Side-chain substitutions in a minibinder against a PD(D/E)XK endonuclease domain

The target was a PD(D/E)XK endonuclease domain-containing protein from Gammaproteobacteria.

Target sequence: MDQRKRPNYNPKQIGERTEGKILSCLLDHDKMVLLPFGDNLRYDLVVEEENGVFKRIQCKTGRLKNGAITFQTCSSSYHRNGQRHSYYGQIEYFGVYCPENDRCYMVPVDDVGKRAATLRVDAPANNQEKHINWAENYEVPHHGSSTPLHL

Starting binder sequence: QYTVWLVRVRRDGDGWSISPVPGTDASIYRTLAQRREGDYTVNTIVLRNRRTGAELQERIIYSGIRR

The two are predicted to dock like this:
């Protein structure tokens, strides 16, 4: 490993680690989590809420660049017919792990677009604020925080 | 195989517990191994459908749970 300092790239390993981080964040907040095993599922985890409601979660790795975390809100790019398939109507949340800051975010599917999402970490320039999804509003609270995780 | 298995996971003290979900295909699971892979704990489990005898080996991976 020369100057790159990062491990060998393997998309399956990255996805497993992302899911593992999100699962751990949920368990740290005493959530009941269902793990589905099967083919063709559009979600990776399910949280069983106290009121008996189930929340389907698709796990995504979000990358922090230029003060913002970005992740795709559709299937990985595949162009058998030139179309991507969003998760809208098929999940309740994206569970997002950001390796650059080691934080987890729970983002309602309804709050983001059908292709990609951006969560801002840094304030924009002192310009007009548009509709901004601030990362701190979706961040899973630190385990020692007094703020409970409500989904 | 198009069977979907579900397991329920929750925090249990400094660790965690896995249990079957009632009303599913009556899968029975067992842990084959538990080991560390970097910052992650990896449980290798086997799920078995009691009705058909089908088996599926899966990995459950998590990190940071022991705080």
């Amino acid at each position: 490993m020369d100057q790159r300092k990062r491990p060998n790239y393997n998309p399956k390993q990255i996805g497993e680690r992302t899911e593992g981080k999100i699962l751990s964040c949920l368990l740290d907040h005493d959530k009941m989590v269902l793990l589905p095993f099967g083919d063709n599922l559009r979600y990776d985890l399910v949280v069983e809420e106290e009121n008996g409601v189930f929340k389907r979660i698709q796990c995504k790795t979000g990358r922090l660049k230029n003060g913002a975390i970005t992740f795709q809100t559709c299937s990985s790019s595949y162009h058998r017919n030139g179309q991507r398939h969003s998760y809208y109507g098929q999940i309740e949340y994206f569970g997002v792990y950001c390796p650059e800051n080691d934080r987890c975010y729970m983002v309602p599917v309804d709050d983001v677009g059908k292709r990609a999402a951006t969560l801002r970490v840094d304030a924009p320039a002192n310009n007009q604020e548009k509709h901004i999804n601030w990362a701190e509003n979706y961040e899973v609270p630190h385990h020692g925080s007094s703020t409970p995780l409500h989904l | 195989q198009y069977t979907v298995w579900l397991v329920r996971v929750r925090r249990d003290g400094d660790g965690w517990s896995i249990s079957p979900v009632p009303g599913t295909d009556a899968s029975i699971y067992r842990t084959l191994a538990q080991r560390r892979e970097g910052d992650y704990t990896v449980n290798t489990i086997v799920l078995r459908n009691r009705r058909t005898g089908a088996e599926l080996q899966e990995r459950i991976i998590y990190s940071g749970i022991r705080r």

All structures described here, and all gains, losses and neutral effects, were computed rather than measured.

The first mutant combined T3D and L47M. Binder T3, in a loop, grazed target F37 and G38, while L47, on strand 4, rested against that same F37. Compared with the starting design, the mutant was predicted to bind more weakly. No reliable pose emerged, and neither mutation could be blamed individually.

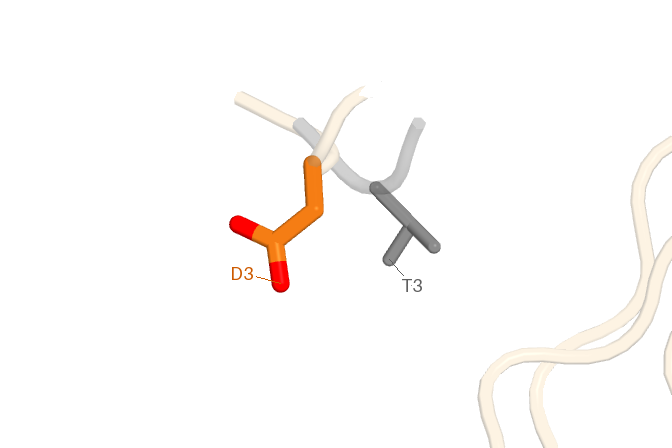
The T3D site, with the old side chain gray and the new one orange; target residues, blue in other close-ups, are too distant to be drawn. In every panel, a dashed line is a polar contact in that particular model; the text follows the consensus of the predictions, so the two can differ.

The next mutant paired V9F with L47F. Binder V9, on strand 1, contacted target L27 and L35 and shared a backbone hydrogen bond with V33; binder L47 touched target F37. This form was predicted to grip the target far less tightly. It could not be placed with confidence, so crowding by either new ring remained a conjecture.

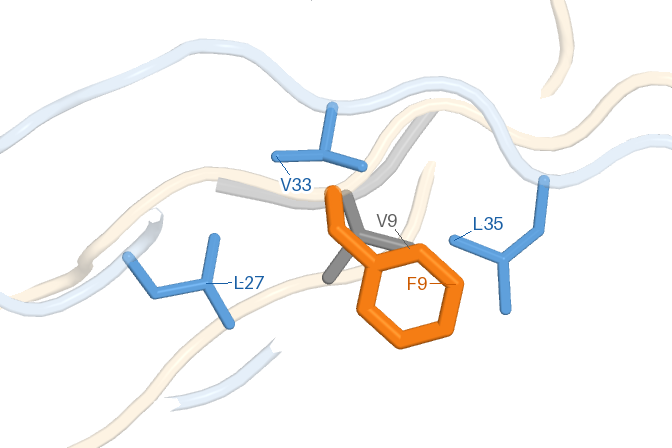
The V9F mutation with target L27, V33 and L35.

S63N altered a strand 5 serine whose backbone hydrogen-bonded to target S24. After this mutation, the binder was expected to bind much as before. The asparagine kept that bond and added packing and a hydrogen bond with target K21, without evident benefit. The starting design remained the current lead.

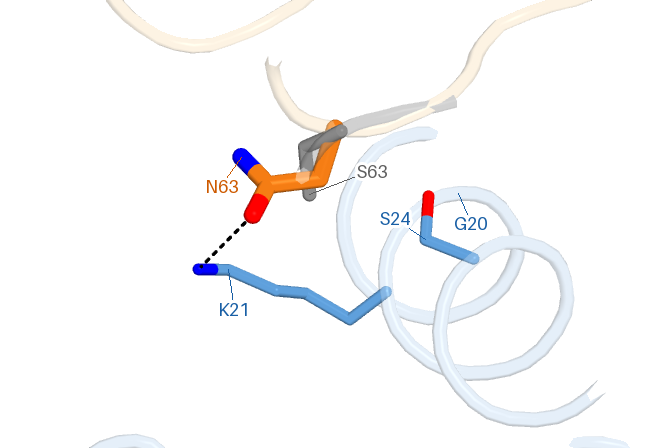
The S63N mutation with target G20, K21 and S24.

G64P replaced the adjacent glycine, which only brushed target S24. Versus the current lead, it was predicted to bind better, and it was carried forward. The proline lay against target K21 and S24, and binder Q57 gained a hydrogen bond to target D39. Removing a flexible glycine may have steadied this end of strand 5 beside the target helix.

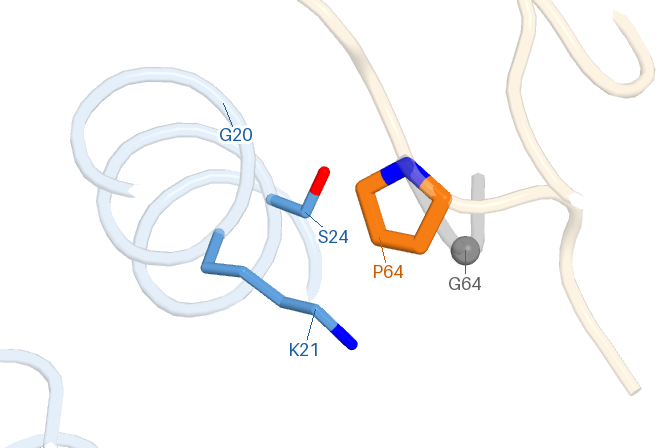
The G64P mutation with target G20, K21 and S24, the old binder overlaid on the new pose.

I61V shortened a strand 5 side chain that packed against target L23 and L35. Set against the current lead, the mutant had far weaker computed binding. No dependable pose was obtained, although the result suggested that this hydrophobic patch needed the full reach of isoleucine.

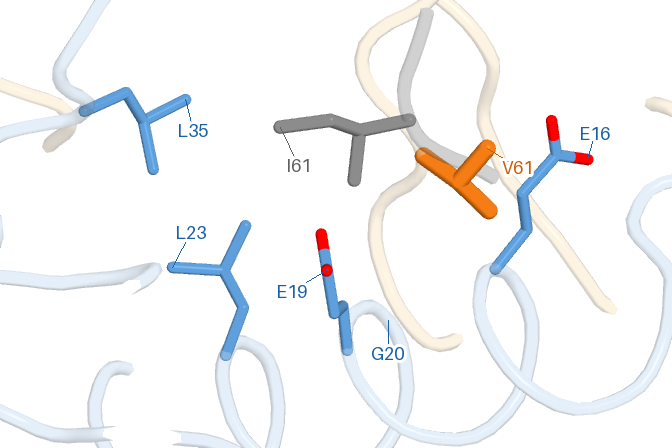
The I61V mutation with target E16, E19, G20, L23 and L35.

R11N, on strand 1, replaced an arginine that formed a salt bridge with target D28 and a hydrogen bond to the backbone of target S24. This form was predicted to hold the target much less tightly. The asparagine instead touched target L27 and bonded to its backbone, while binder Y62 and Q57 lost hydrogen bonds to target E16 and D39, respectively. It was probably too small to engage S24 and D28, and new packing elsewhere did not compensate.

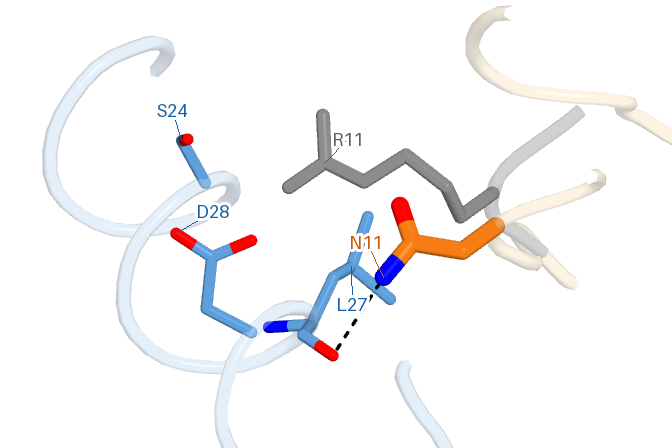
The R11N mutation with target S24, L27 and D28.

Q57N shortened a strand 5 glutamine that lay against target F37 and G38 and hydrogen-bonded to D39 and the G38 backbone. After the change, the binder was expected to bind more loosely. Only the F37 contact survived, suggesting that the amide no longer reached its partners in the target loop.

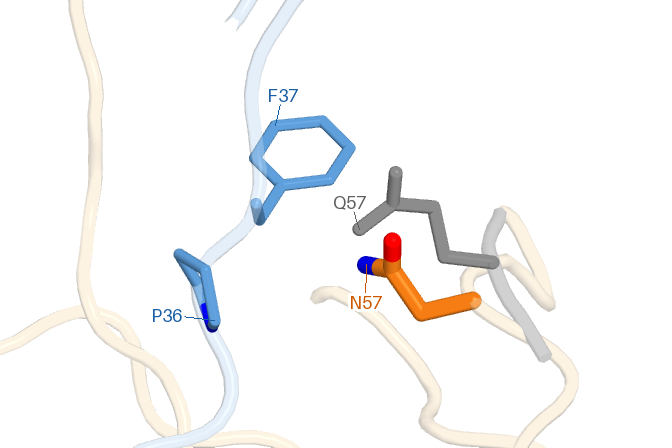
The Q57N mutation with target P36 and F37, the old binder overlaid on the new pose.

R30F and S63L were introduced together. Binder R30, on strand 3, had no persistent target contact, and S63 now only skimmed target G20 and S24. Relative to the current lead, the pair improved predicted binding, and both were retained. The phenylalanine met target F37 and the leucine reached target L23, although binder Y40 and Q57 lost contact with target R17 and D39, respectively. Added hydrophobic burial plausibly explained the gain, but the contributions could not be separated.

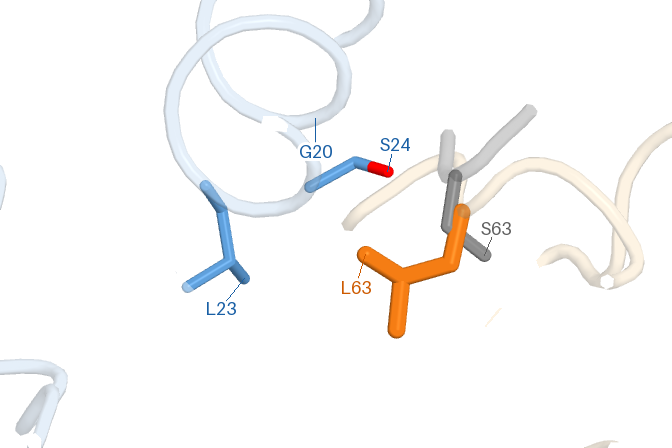
The S63L mutation with target G20, L23 and S24.

V9Y replaced the strand 1 valine, which now packed against target L23 and L35. This mutant was modelled as a weaker binder than the current lead. The tyrosine kept those contacts and the backbone bond to target V33, and also touched target L27, but binder R11 lost its salt bridge with target D28. A bulky ring here may have disturbed its neighbours.

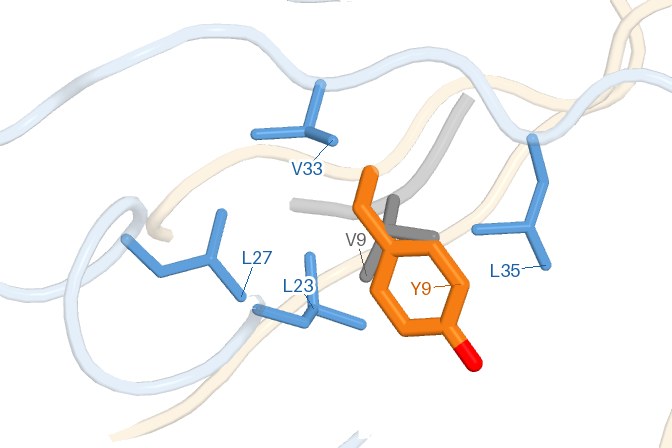
The V9Y mutation with target L23, L27, V33 and L35.

Another mutant combined V7Y and R59Y. Binder V7, on strand 1, paired with the backbone of target L35 and touched F37. Binder R59, on strand 5, formed a salt bridge with target E19, bonded to the backbones of P36 and D44, and also touched F37. The predicted grip of this form was far looser. Y7 preserved the valine's contacts, whereas Y59 hydrogen-bonded to target E19 and packed against E19, L35 and F37; binder F30 lost contact with F37. Loss of the arginine's charge and backbone bonds was a plausible cause, though V7Y may have contributed.

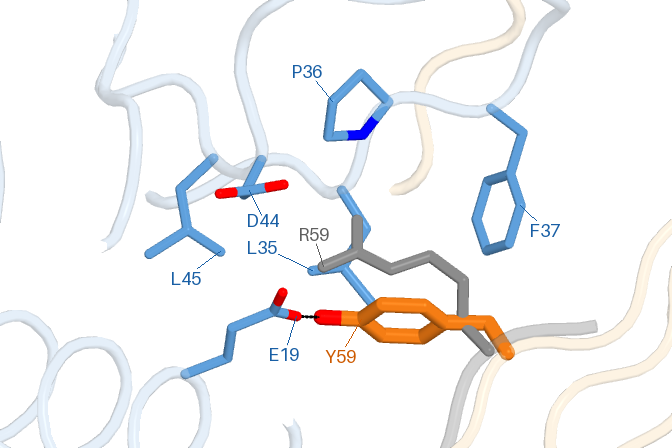
The R59Y mutation with target E19, L35, P36, F37, D44 and L45.

I45A truncated a strand 4 residue that rested on target F37. Afterwards, the binder was expected to bind much more loosely. The alanine still touched F37, so the contacts alone did not explain the drop, but a methyl group presumably filled the space beside the ring poorly.

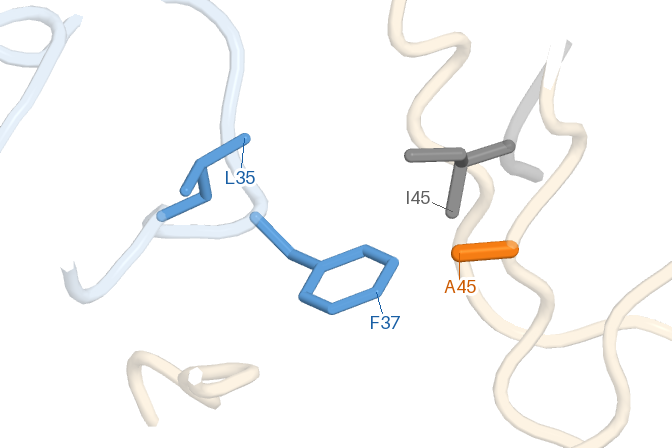
The I45A mutation with target L35 and F37.

R59G removed the side chain linking strand 5 to target E19, P36, F37 and D44. Versus the current lead, it was predicted to bind far worse. The glycine made only glancing contact with F37, and binder I60 parted from target E16. This supported a central role for the arginine's polar network, although glycine may also have loosened the strand.

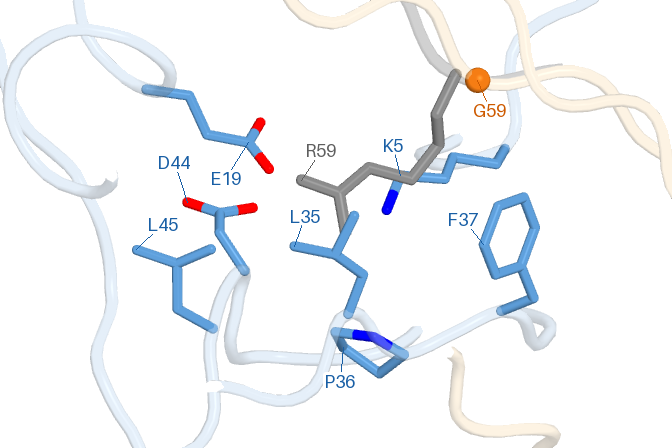
The R59G mutation with target K5, E19, L35, P36, F37, D44 and L45.

W16L, on strand 2, replaced a tryptophan that leaned on target L27. Compared with the current lead, the mutant was computed to bind more tightly, and it became the new lead. The leucine contacted target L23 instead, and binder R11 gained a hydrogen bond to the backbone of target S24. The smaller side chain may have let the binder settle more closely against the helix.

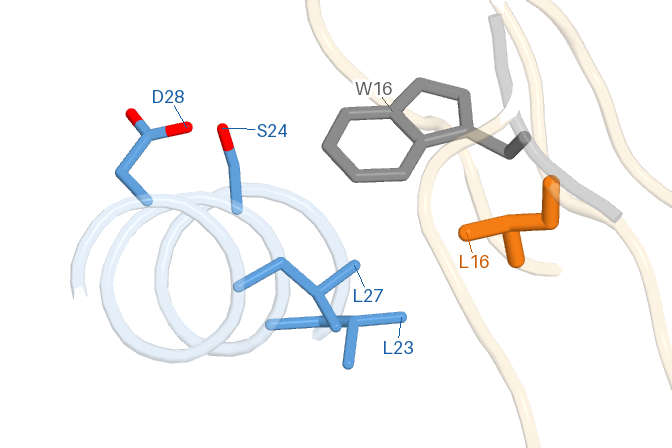
The W16L mutation with target L23, S24, L27 and D28.

R66K changed a loop arginine that formed a salt bridge with target D28 and both packed against and hydrogen-bonded to target H143. The lysine form was predicted to grip about as tightly and was not adopted. It kept only the salt bridge, suggesting that the H143 contacts contributed little.

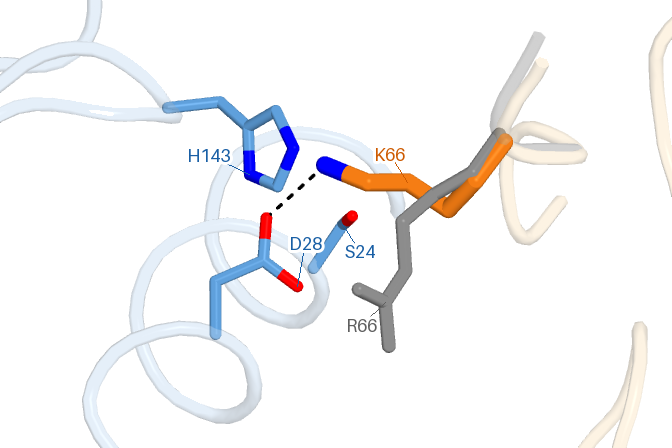
The R66K mutation with target S24, D28 and H143.

Y2F removed the hydroxyl from a loop residue that scarcely reached target D39 and N40. After this mutation, the binder was expected to bind as before, and the lead was unchanged. The phenylalanine's contacts were equally slight, consistent with a peripheral position.

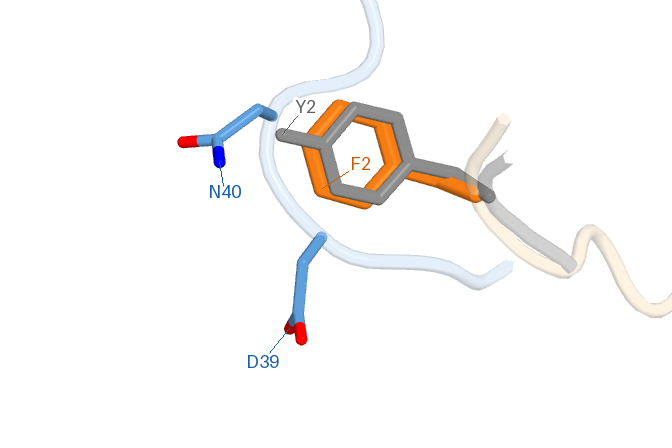
The Y2F mutation with target D39 and N40.

F30Y added a hydroxyl to the strand 3 ring lying against target F37. Versus the current lead, it was predicted to bind about equally well and was not retained. The tyrosine still met F37, so either ring apparently served, although binder R66 lost its hydrogen bond to target H143.

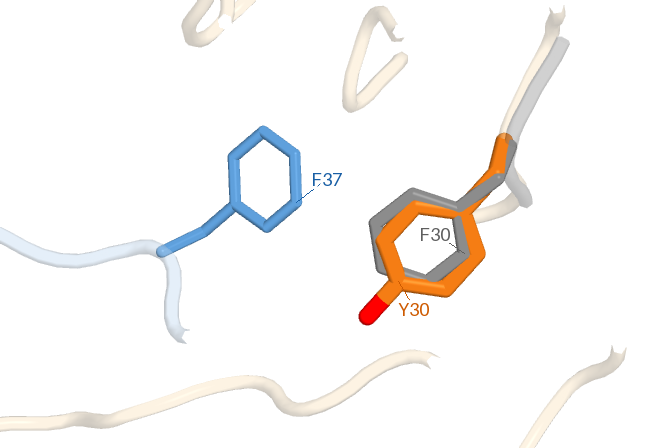
The F30Y mutation with target F37.

P64Y replaced the strand 5 proline seated against target G20, K21 and S24. The mutant and the current lead had similar computed binding, and proline was kept. The tyrosine only grazed target K21, while binder R11 lost its bond to the target S24 backbone and binder E37 its salt bridge with target R17. The contacts did not explain this tolerance; perhaps the absence of glycine mattered more than the presence of proline.

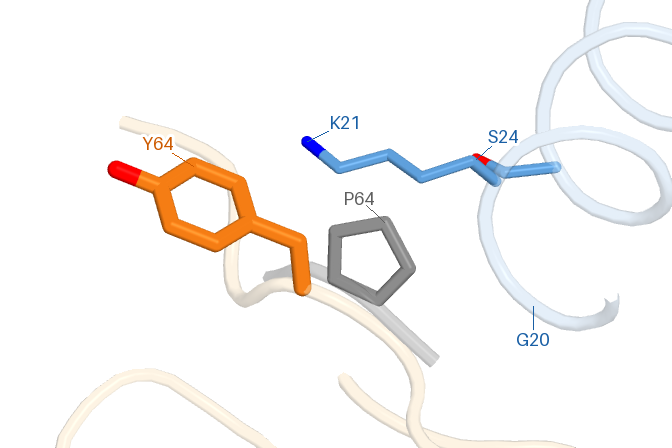
The P64Y mutation with target G20, K21 and S24.

R8E and R11F were combined on strand 1. Binder R8 touched target L34 and formed a salt bridge with E48, while binder R11 bonded to target S24 and D28. This form was predicted to hold the target about as tightly as the lead and was not carried forward. Both salt bridges disappeared, but E8 packed against target M32 and L34, and F11 covered target S24, L27 and D28. Unlike the small asparagine, a broad ring may have replaced polar bonds with packing, though neither mutation was tested alone.

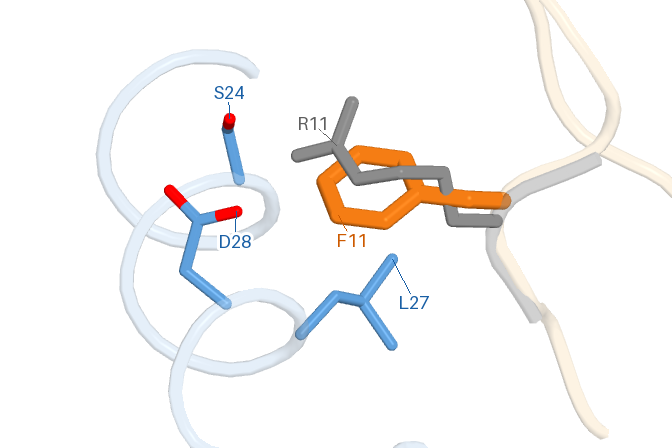
The R11F mutation with target S24, L27 and D28.

The best design overall carried W16L, R30F, S63L and G64P. It was predicted to bind far better than the starting design, with a confidently modelled interface.

Final binder sequence: QYTVWLVRVRRDGDGLSISPVPGTDASIYFTLAQRREGDYTVNTIVLRNRRTGAELQERIIYLPIRR

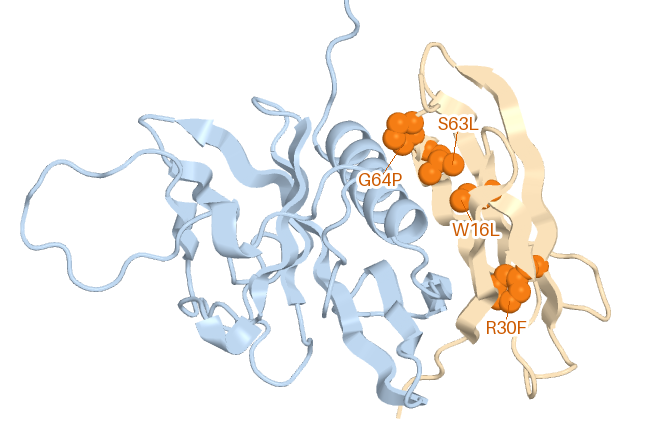
The whole final complex, with the target pale blue, the binder pale orange and side chains that differ from the start shown as orange spheres.

Taken together, the predictions favored a binder that paired the backbones of W5, V7 and V9 with target F37, L35 and V33 and covered the adjoining hydrophobic surface. Target F37 was best surrounded by substantial side chains, namely binder I45, L47 and an aromatic ring at position 30. Along the target helix bearing L23 and S24, the favored binder had isoleucine at 61, leucine at 16 and 63, and proline or tyrosine rather than glycine at 64, although the benefit at 30 and 63 was seen only jointly.

The predictions also favored long polar side chains where reach appeared to matter: binder R59 for target E19 and the nearby backbone, Q57 for the target loop beyond F37, and R11 for target S24 and D28, with phenylalanine a possible alternative at 11. Conservative changes at binder positions 2 and 66 were tolerated. The changes to avoid were shortening the side chains at 11, 45, 57, 59 or 61, and placing bulky aromatic rings at 9 or 16.